Nudging a helical minibinder against a DUF945 family protein

The target, a DUF945 family protein from Campylobacter concisus (possibly one domain of it): ALNNVLDKLNNLNNEENYNVLAGLNFDEKIDQILEKNPSIKIDTLSFKKGDKTLKLNLDAAVNGFKKGTNQSEIFDKLSLSGKISVDESLANFFDTLVPEVAFVEPTLISAGYFKEEGKKVLSEFKYDPNKKDIIFNEKVGLQNFFMGF

The starting binder, 67 residues long: SKIVRMLKKRARIVRKQIRDATANAKKELAKVSSKKKKKKLYARRARDIALLIAEYYILEYLIKILS

Backbone model:
Amino acid sequence: ALNNVLDKLNNLNNEENYNVLAGLNFDEKIDQILEKNPSIKIDTLSFKKGDKTLKLNLDAAVNGFKKGTNQSEIFDKLSLSGKISVDESLANFFDTLVPEVAFVEPTLISAGYFKEEGKKVLSEFKYDPNKKDIIFNEKVGLQNFFMGF
Amino acid sequence: SKIVRMLKKRARIVRKQIRDATANAKKELAKVSSKKKKKKLYARRARDIALLIAEYYILEYLIKILS
């Protein structure tokens, strides 16, 4: 599913971009994608900076969506879990690219979105369909992030 | 390429917002003498900046794979 989206985006780089955009029906294409029980599974995507590694695992899917159903039922059909892990700290990994990470990381850890474990900083997250929220480290929800710590 | 140019323009804007918001947050914190109020202000500004950093990283990743 992701490769198909990337292919369509690459086609928008061609001389016929206007014709492709004019032919798109976002609502219909989104419904068509969702009805096919889309999934994405990232089994350890690694980003390296020197000898330091940031790893991402993700497993997400929508199953049983039907066109014309109540849109709130998407949240009943969603499954999502994942993990972000970085050697030492986020600040250390991003120190030259986005040094401002050092300003925010202590708050992310104290709030529970990330945790220190051994020589790593990590975040394990999972969608809880009863709460309709993504829960980090079994402690704090994504909705709390937007409403304040 | 048009999409990539739009993503690059947005990424430059967001990167500037990260720099400015961080600098402004440090200035605000220097003006607050109450340890309790300083901690609350820091948490709020850090949340806002973390969202900008997440957006910036997503934009840069998209630019990389589409370029």
């Amino acid at each position: 599913a992701l490769n198909n989206v990337l292919d369509k985006l690459n086609n928008l780089n061609n001389e016929e971009n206007y014709n492709v955009l004019a032919g798109l029906n976002f609502d219909e294409k989104i419904d068509q994608i969702l009805e096919k029980n889309p999934s994405i599974k990232i089994d350890t995507l690694s980003f390296k900076k020197g000898d330091k590694t940031l790893k991402l695992n993700l497993d997400a899917a929508v199953n049983g969506f039907k066109k014309g159903t109540n849109q709130s039922e998407i949240f009943d059909k969603l499954s999502l879990s994942g993990k972000i892990s970085v050697d030492e700290s986020l600040a250390n990994f991003f120190d030259t690219l986005v040094p401002e990470v050092a300003f925010v990381e202590p708050t992310l850890i104290s709030a529970g979105y990330f945790k220190e474990e051994g020589k790593k900083v990590l975040s394990e997250f999972k969608y809880d369909p009863n709460k309709k929220d993504i829960i980090f480290n079994e402690k704090v929800g994504l909705q709390n992030f937007f409403m304040g710590f | 390429s048009k999409i990539v140019r739009m993503l690059k323009k947005r990424a430059r804007i967001v990167r500037k917002q990260i720099r400015d918001a961080t600098a402004n947050a440090k200035k605000e914190l220097a003006k607050v003498s109450s340890k309790k109020k300083k901690k609350k202000l820091y948490a709020r500004r850090a949340r806002d900046i973390a969202l900008l950093i997440a957006e910036y990283y997503i934009l840069e990743y998209l630019i990389k794979i589409l370029s």

The site was mostly helical and hydrophobic. The binder's first helix lay against target Glu100 and Phe103, while its second ran across Phe94, Val98, Val104 and Thr107 and reached Phe145, Phe146 and Phe149. All structures and binding effects here were computed rather than measured, and may be mistaken.

A script chose each step's mutations and applied them to the template, meaning the best design up to that point. Mutations always refer to the binder.

1. The pair p.Tyr42Phe and p.Ala50Arg, both in the second helix, was strongly disfavored by the calculation. Tyr42 had rested on target Phe103 and hydrogen-bonded to its backbone, while Ala50 had sat against target Val104. The variant could not be placed reliably. Losing a hydroxyl and pushing a long, charged side chain toward a valine were both plausible costs, which this step could not separate.

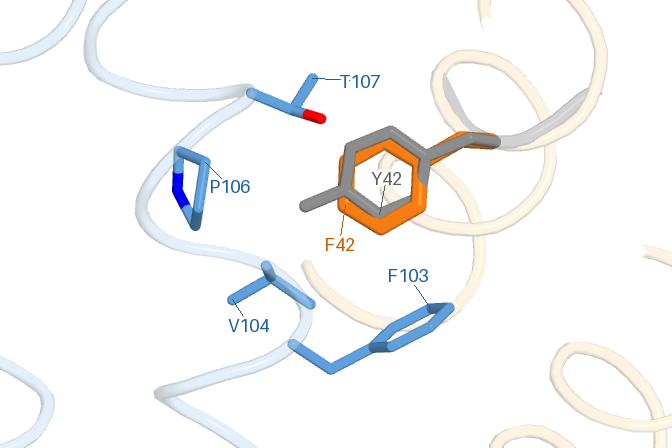
Position 42 with p.Tyr42Phe, overlaid on the template's pose near target Phe103, Val104, Pro106 and Thr107, with the old side chain gray, the new one orange and target residues blue. The close-ups each come from a single predicted structure, whose polar contacts are dashed; the discussion ignores those that don't recur across predictions.

2. With p.Ile65Ala, predicted affinity was essentially unchanged. Neither residue at this spot near the end of the second helix made lasting contact with the target. The binder shifted its position, but the template was kept.

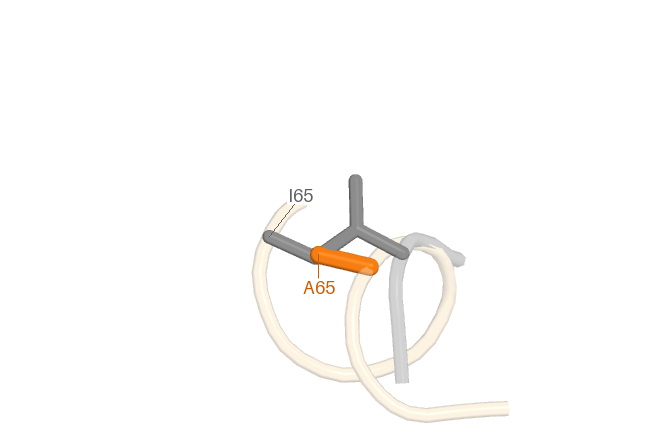
The p.Ile65Ala site, with the old binder laid onto the new pose and no target residue near enough to draw.

3. Combining p.Ile18Leu and p.Ala50Leu gave a much poorer predicted binder. Leu18 touched target Glu100 as isoleucine had, and Leu50 reached beyond Val104 to Leu108 and Phe145. The binder moved, its Met6 meeting target Leu12 and its Tyr56 leaving Val98. Extra bulk at position 50 may have levered the helix out of place, despite the added contacts.

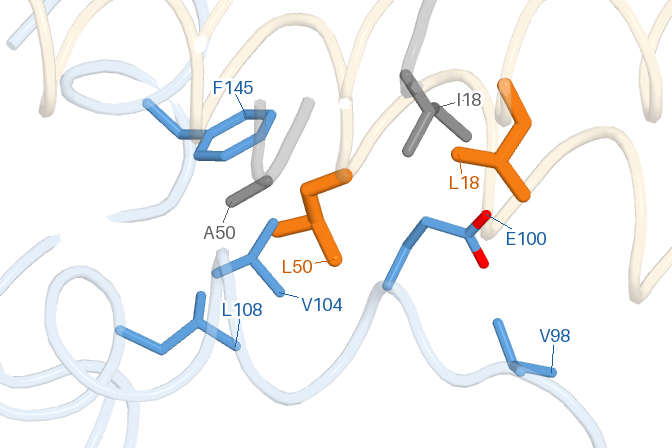
The p.Ile18Leu and p.Ala50Leu sites with target Val98, Glu100, Val104, Leu108 and Phe145.

4. On its own, p.Ala50Arg underperformed badly in silico. Alanine's fit against target Val104 gave way to a complex with no dependable arrangement. This mutation was thus enough to produce a loss like that of step 1. Together with step 3, it suggested little room at position 50.

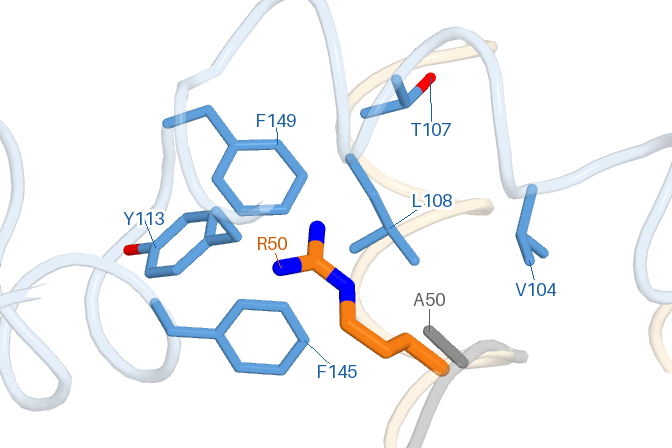
An overlay of p.Ala50Arg on the template's pose, near target Val104, Thr107, Leu108 and Phe145.

5. Predicted affinity was higher with p.Arg10Lys and p.Lys39Ala, and this variant became the template. Neither position held a steady target contact before or after, although binder Tyr57 gained one with target Val98. Alanine suits helices, and removing a lysine might have eased repulsion in a very basic stretch, but the contacts offered no clear explanation.

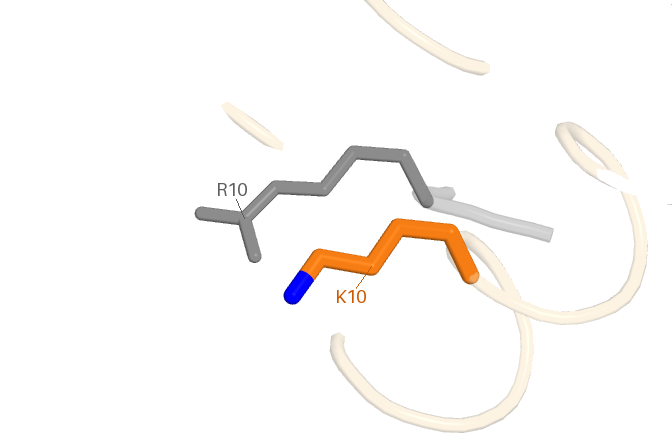
The p.Arg10Lys site, with no target residue close enough to show.

6. The modelled interface deteriorated sharply with p.Ala46Met and p.Arg47Gln. Ala46 had nestled against target Val104 and Thr107. Binder Arg47 had lain along Phe145 and Phe149 and hydrogen-bonded to the backbone of Phe146. No trustworthy pose remained, perhaps because methionine crowded a tight spot, or because glutamine lacked arginine's reach and charge.

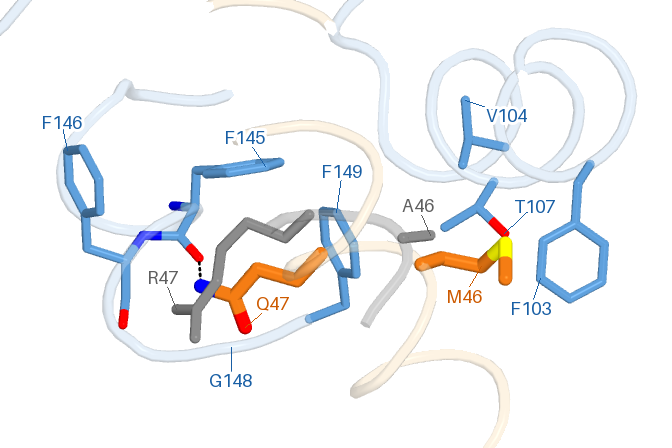
The p.Ala46Met and p.Arg47Gln sites with target Val104, Thr107, Phe145, Phe146 and Phe149.

7. The calculation heavily disfavored p.Arg47Tyr with p.Ile49Arg. Ile49 had covered target Phe103 and Val104, so a charge now faced a greasy patch just as Arg47's backbone-binding group disappeared. The model could not settle on a pose, and either mutation might have been responsible.

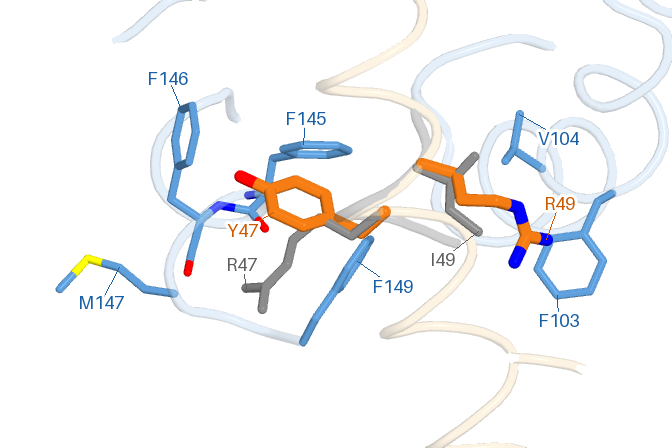
An overlay of p.Arg47Tyr and p.Ile49Arg on the template's pose, by target Phe103, Val104, Phe145 and Phe149.

8. A variant carrying p.Ala46Pro and p.Ile49Leu was a far poorer predicted binder. Both original residues had touched target Val104, and the new complex was too uncertain to read. Proline lacks the backbone NH that a helix relies on, making it a likelier culprit than the conservative leucine, though neither was tried alone.

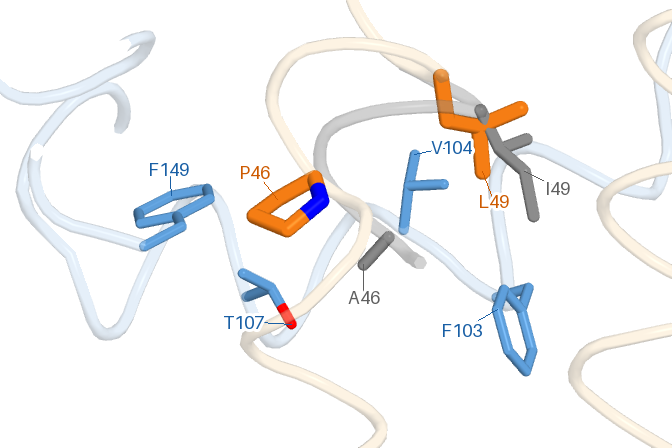
The p.Ala46Pro and p.Ile49Leu sites on the template's pose, with target Phe103, Val104, Thr107 and Phe149.

9. Predicted affinity was much lower for p.Lys2Glu plus p.Arg47Tyr. Position 2 stayed clear of the target. Tyr47 still touched target Phe145 and Phe149 and added Thr107, but the hydrogen bond to the Phe146 backbone was gone. Aromatic packing seemed a poor substitute for it, although a cost from Glu2 could not be excluded.

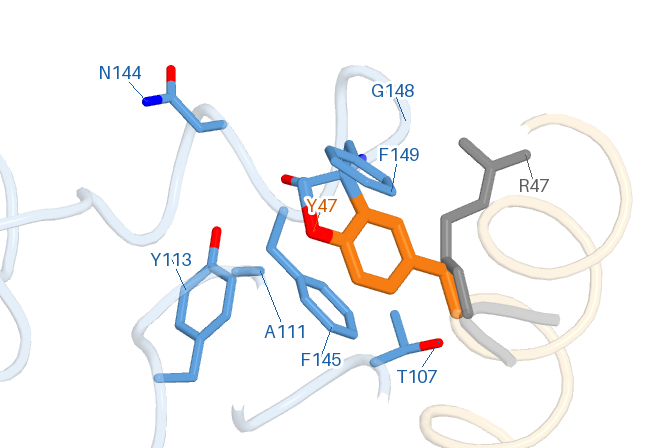
The p.Arg47Tyr site among target Thr107, Tyr113, Phe145 and Phe149.

10. Two first-helix mutations, p.Thr22Met and p.Lys26Trp, underperformed by a wide margin in silico. Thr22 had touched target Glu100 and Phe103, and Lys26 had lain against the same ring. The variant found no convincing placement, possibly because the larger side chains overfilled the space around Phe103.

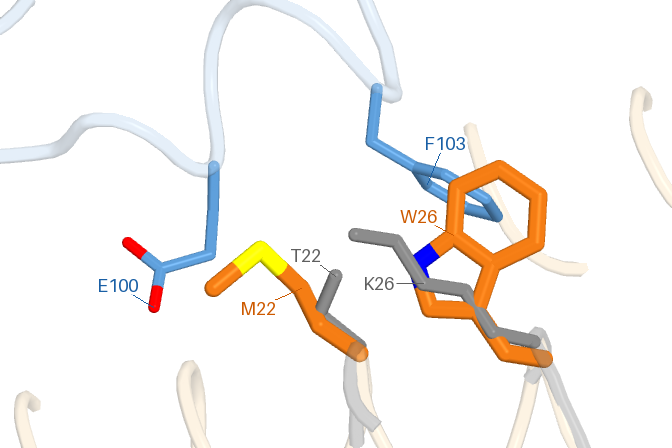
An overlay of p.Thr22Met and p.Lys26Trp on the template's pose, beside target Glu100 and Phe103.

11. With p.Arg15Asn and p.Arg47Met, the modelled interface deteriorated severely. Arg15 had formed a salt bridge with target Glu100 and a hydrogen bond to the Leu97 backbone, which short, neutral asparagine was ill suited to replace. Methionine could not supply Arg47's side-chain hydrogen bond either. With a polar anchor removed from each helix, no reliable pose emerged.

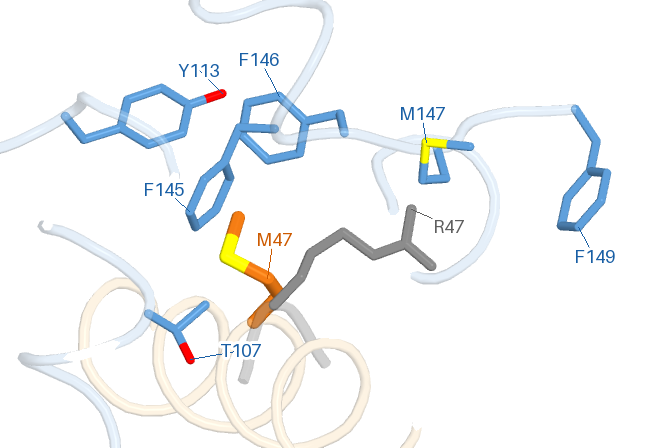
The p.Arg47Met site with target Thr107, Tyr113, Phe145, Phe146 and Phe149.

12. The pairing of p.Thr22Lys and p.Ala46Met was also strongly disfavored by the calculation. Compact residues facing target Glu100 and Phe103 (Thr22) and Val104 and Thr107 (Ala46) became long ones, and the binder's position turned uncertain. Lysine could in principle have paired with Glu100, but crowding at either site may have mattered more.

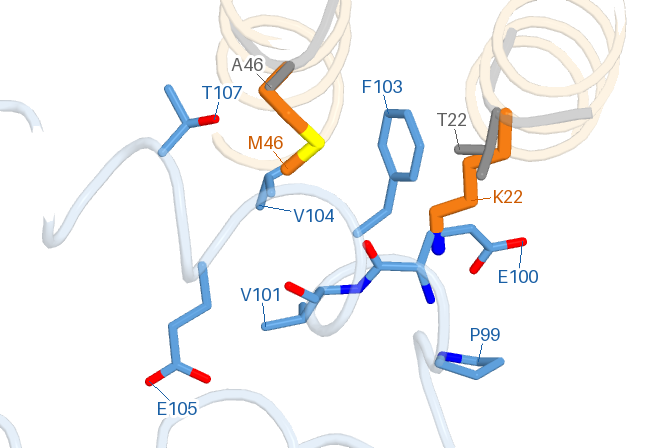
The p.Thr22Lys and p.Ala46Met sites on the template's pose, near target Glu100, Phe103, Val104 and Thr107.

13. Alone, p.Arg47Met lowered predicted affinity. Methionine kept target Phe145 and Phe149 and picked up Thr107 and Tyr113, but the bond to the Phe146 backbone vanished and the binder shifted. As with tyrosine, wider packing apparently could not replace arginine's polar tip. The loss was milder than in step 11, implying that the Arg15 mutation had added to the damage there.

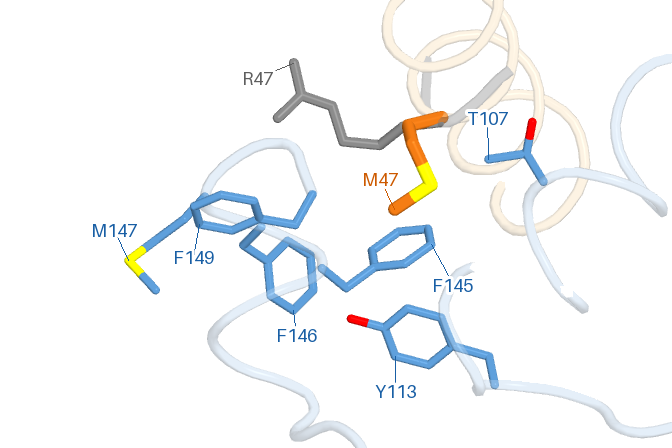
Position 47 with p.Arg47Met, beside target Tyr113, Phe145, Phe146 and Phe149.

14. The mutation p.Tyr57Leu outperformed the template in silico and was carried forward. Tyr57, in the second helix, had touched target Phe94 and Val98. Leucine kept only Phe94, while binder Tyr61 regained its starting contact with target Phe47. A smaller, wholly nonpolar side chain may have let this end of the helix settle more comfortably.

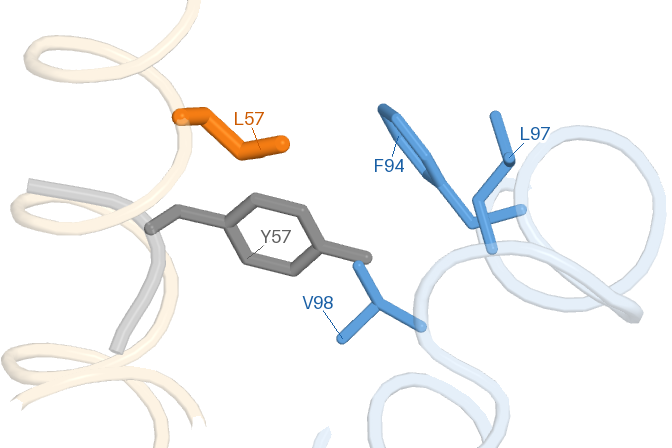
The p.Tyr57Leu site with target Phe94, Leu97 and Val98.

15. Introducing p.Ala25Val made a poorer predicted binder. Both residues touched target Phe103, but a hydrogen bond that the template made from binder Arg44 to the Phe149 backbone was lost. Valine is bulkier and less at home in a helix, which might have disturbed the fit at a distance.

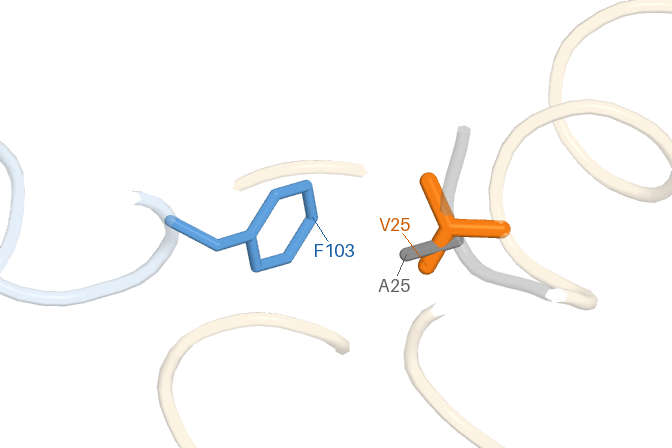
The p.Ala25Val site next to target Phe103.

16. Predicted affinity fell with p.Leu29Ala and p.Arg44Gln. Alanine no longer reached target Phe103, and glutamine dropped the bond to the Phe149 backbone. As the binder moved, Tyr42 and Arg47 lost hydrogen bonds to the backbones of target Phe103 and Phe145, respectively, and Tyr61 left target Leu45. Each mutation removed a contact, so the blame could not be divided.

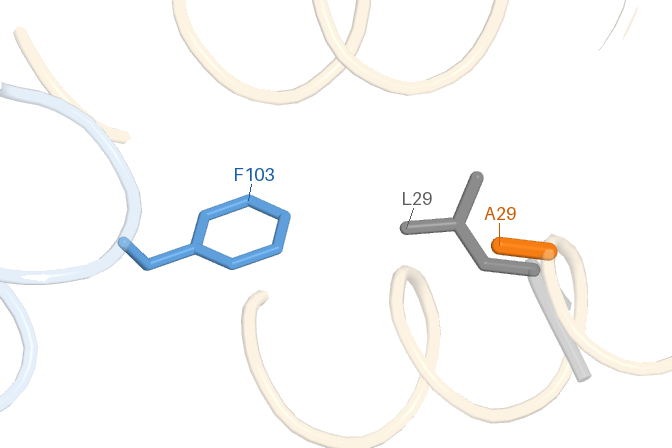
The p.Leu29Ala site and target Phe103.

17. The calculation came down hard against p.Ile18Asn with p.Ile53Arg. Ile18 had leaned on target Glu100, and Ile53 had sat amid Val98, Glu100, Val101 and Val104. No credible pose survived. Burying a charge among three valines was probably costly, even with a glutamate nearby, although Asn18 may have contributed.

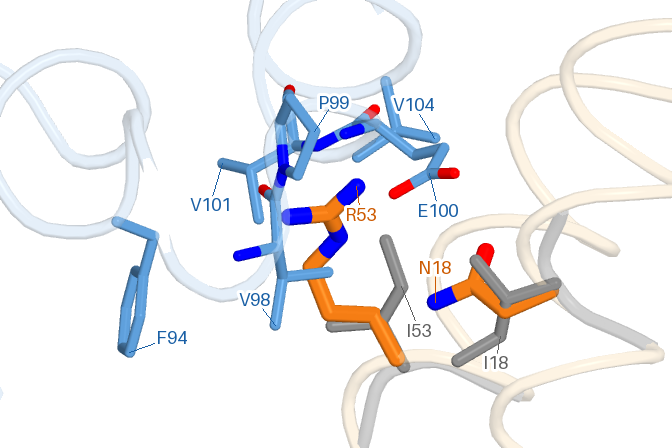
An overlay of p.Ile18Asn and p.Ile53Arg on the template's pose, by target Val98, Glu100, Val101 and Val104.

18. After p.Ile18Val, predicted affinity held steady, and the template stayed. Valine touched target Glu100 just as isoleucine had, suggesting that the extra carbon added little.

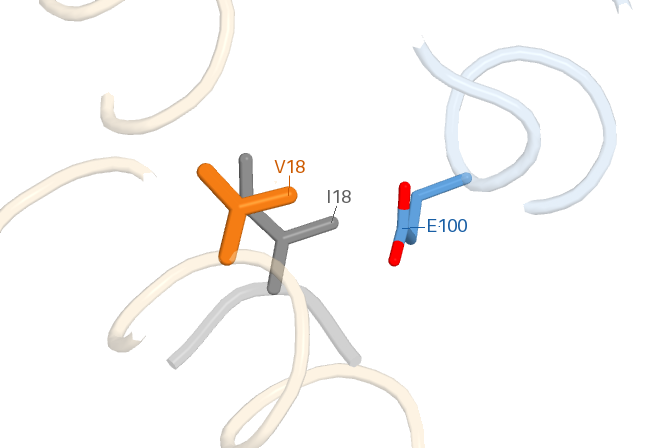
The p.Ile18Val site beside target Glu100.

19. Together, p.Ala39Lys and p.Ile49Thr performed on a par with the template in silico and were not adopted. The restored Lys39 made no steady target contact. Threonine, branched like isoleucine, preserved the packing on target Phe103 and Val104, and binder Arg45 joined in at Phe103. Position 49 seemed to tolerate a smaller residue, unless the two mutations offset each other.

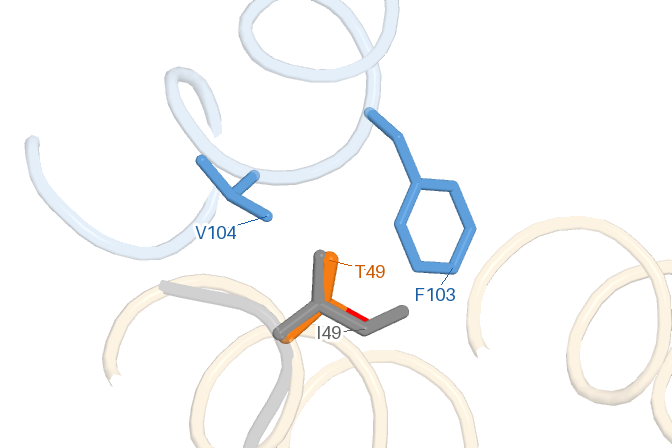
The p.Ile49Thr site with target Phe103 and Val104.

The best design came from step 14 and carried p.Arg10Lys, p.Lys39Ala and p.Tyr57Leu. It was a far better predicted binder than the start, with a confidently modelled interface.

Its sequence: SKIVRMLKKKARIVRKQIRDATANAKKELAKVSSKKKKAKLYARRARDIALLIAEYLILEYLIKILS

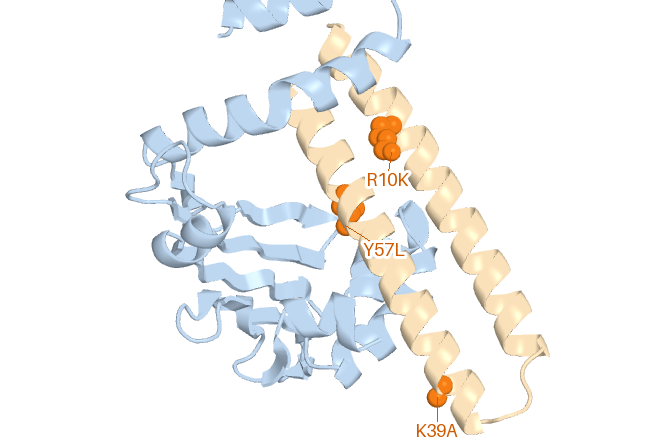
The final complex, with the target pale blue, the binder pale orange and side chains that differ from the start as orange spheres.

For this target, the predictions favor a close-fitting hydrophobic face held by arginines. On the binder, that means small residues at 46 and 50 against target Val104, a nonpolar Ile53 among the target's valines, and leucine over tyrosine at 57 beside target Phe94. Binder Thr22, Ala25, Lys26, Leu29, Tyr42 and Ile49 surround target Phe103, with some apparent latitude at 49, as at 18. Binder Arg15 pairs with target Glu100, while Arg44 and Arg47 bond to the backbone at target Phe145, Phe146 and Phe149.

The calculations argue against enlarging positions 25 or 50 and against trading Arg47 for packing alone. On evidence from paired mutations only, they also discourage bulk at 22, 26 or 46, charge at 49 or 53, proline within the second helix and the loss of Arg15.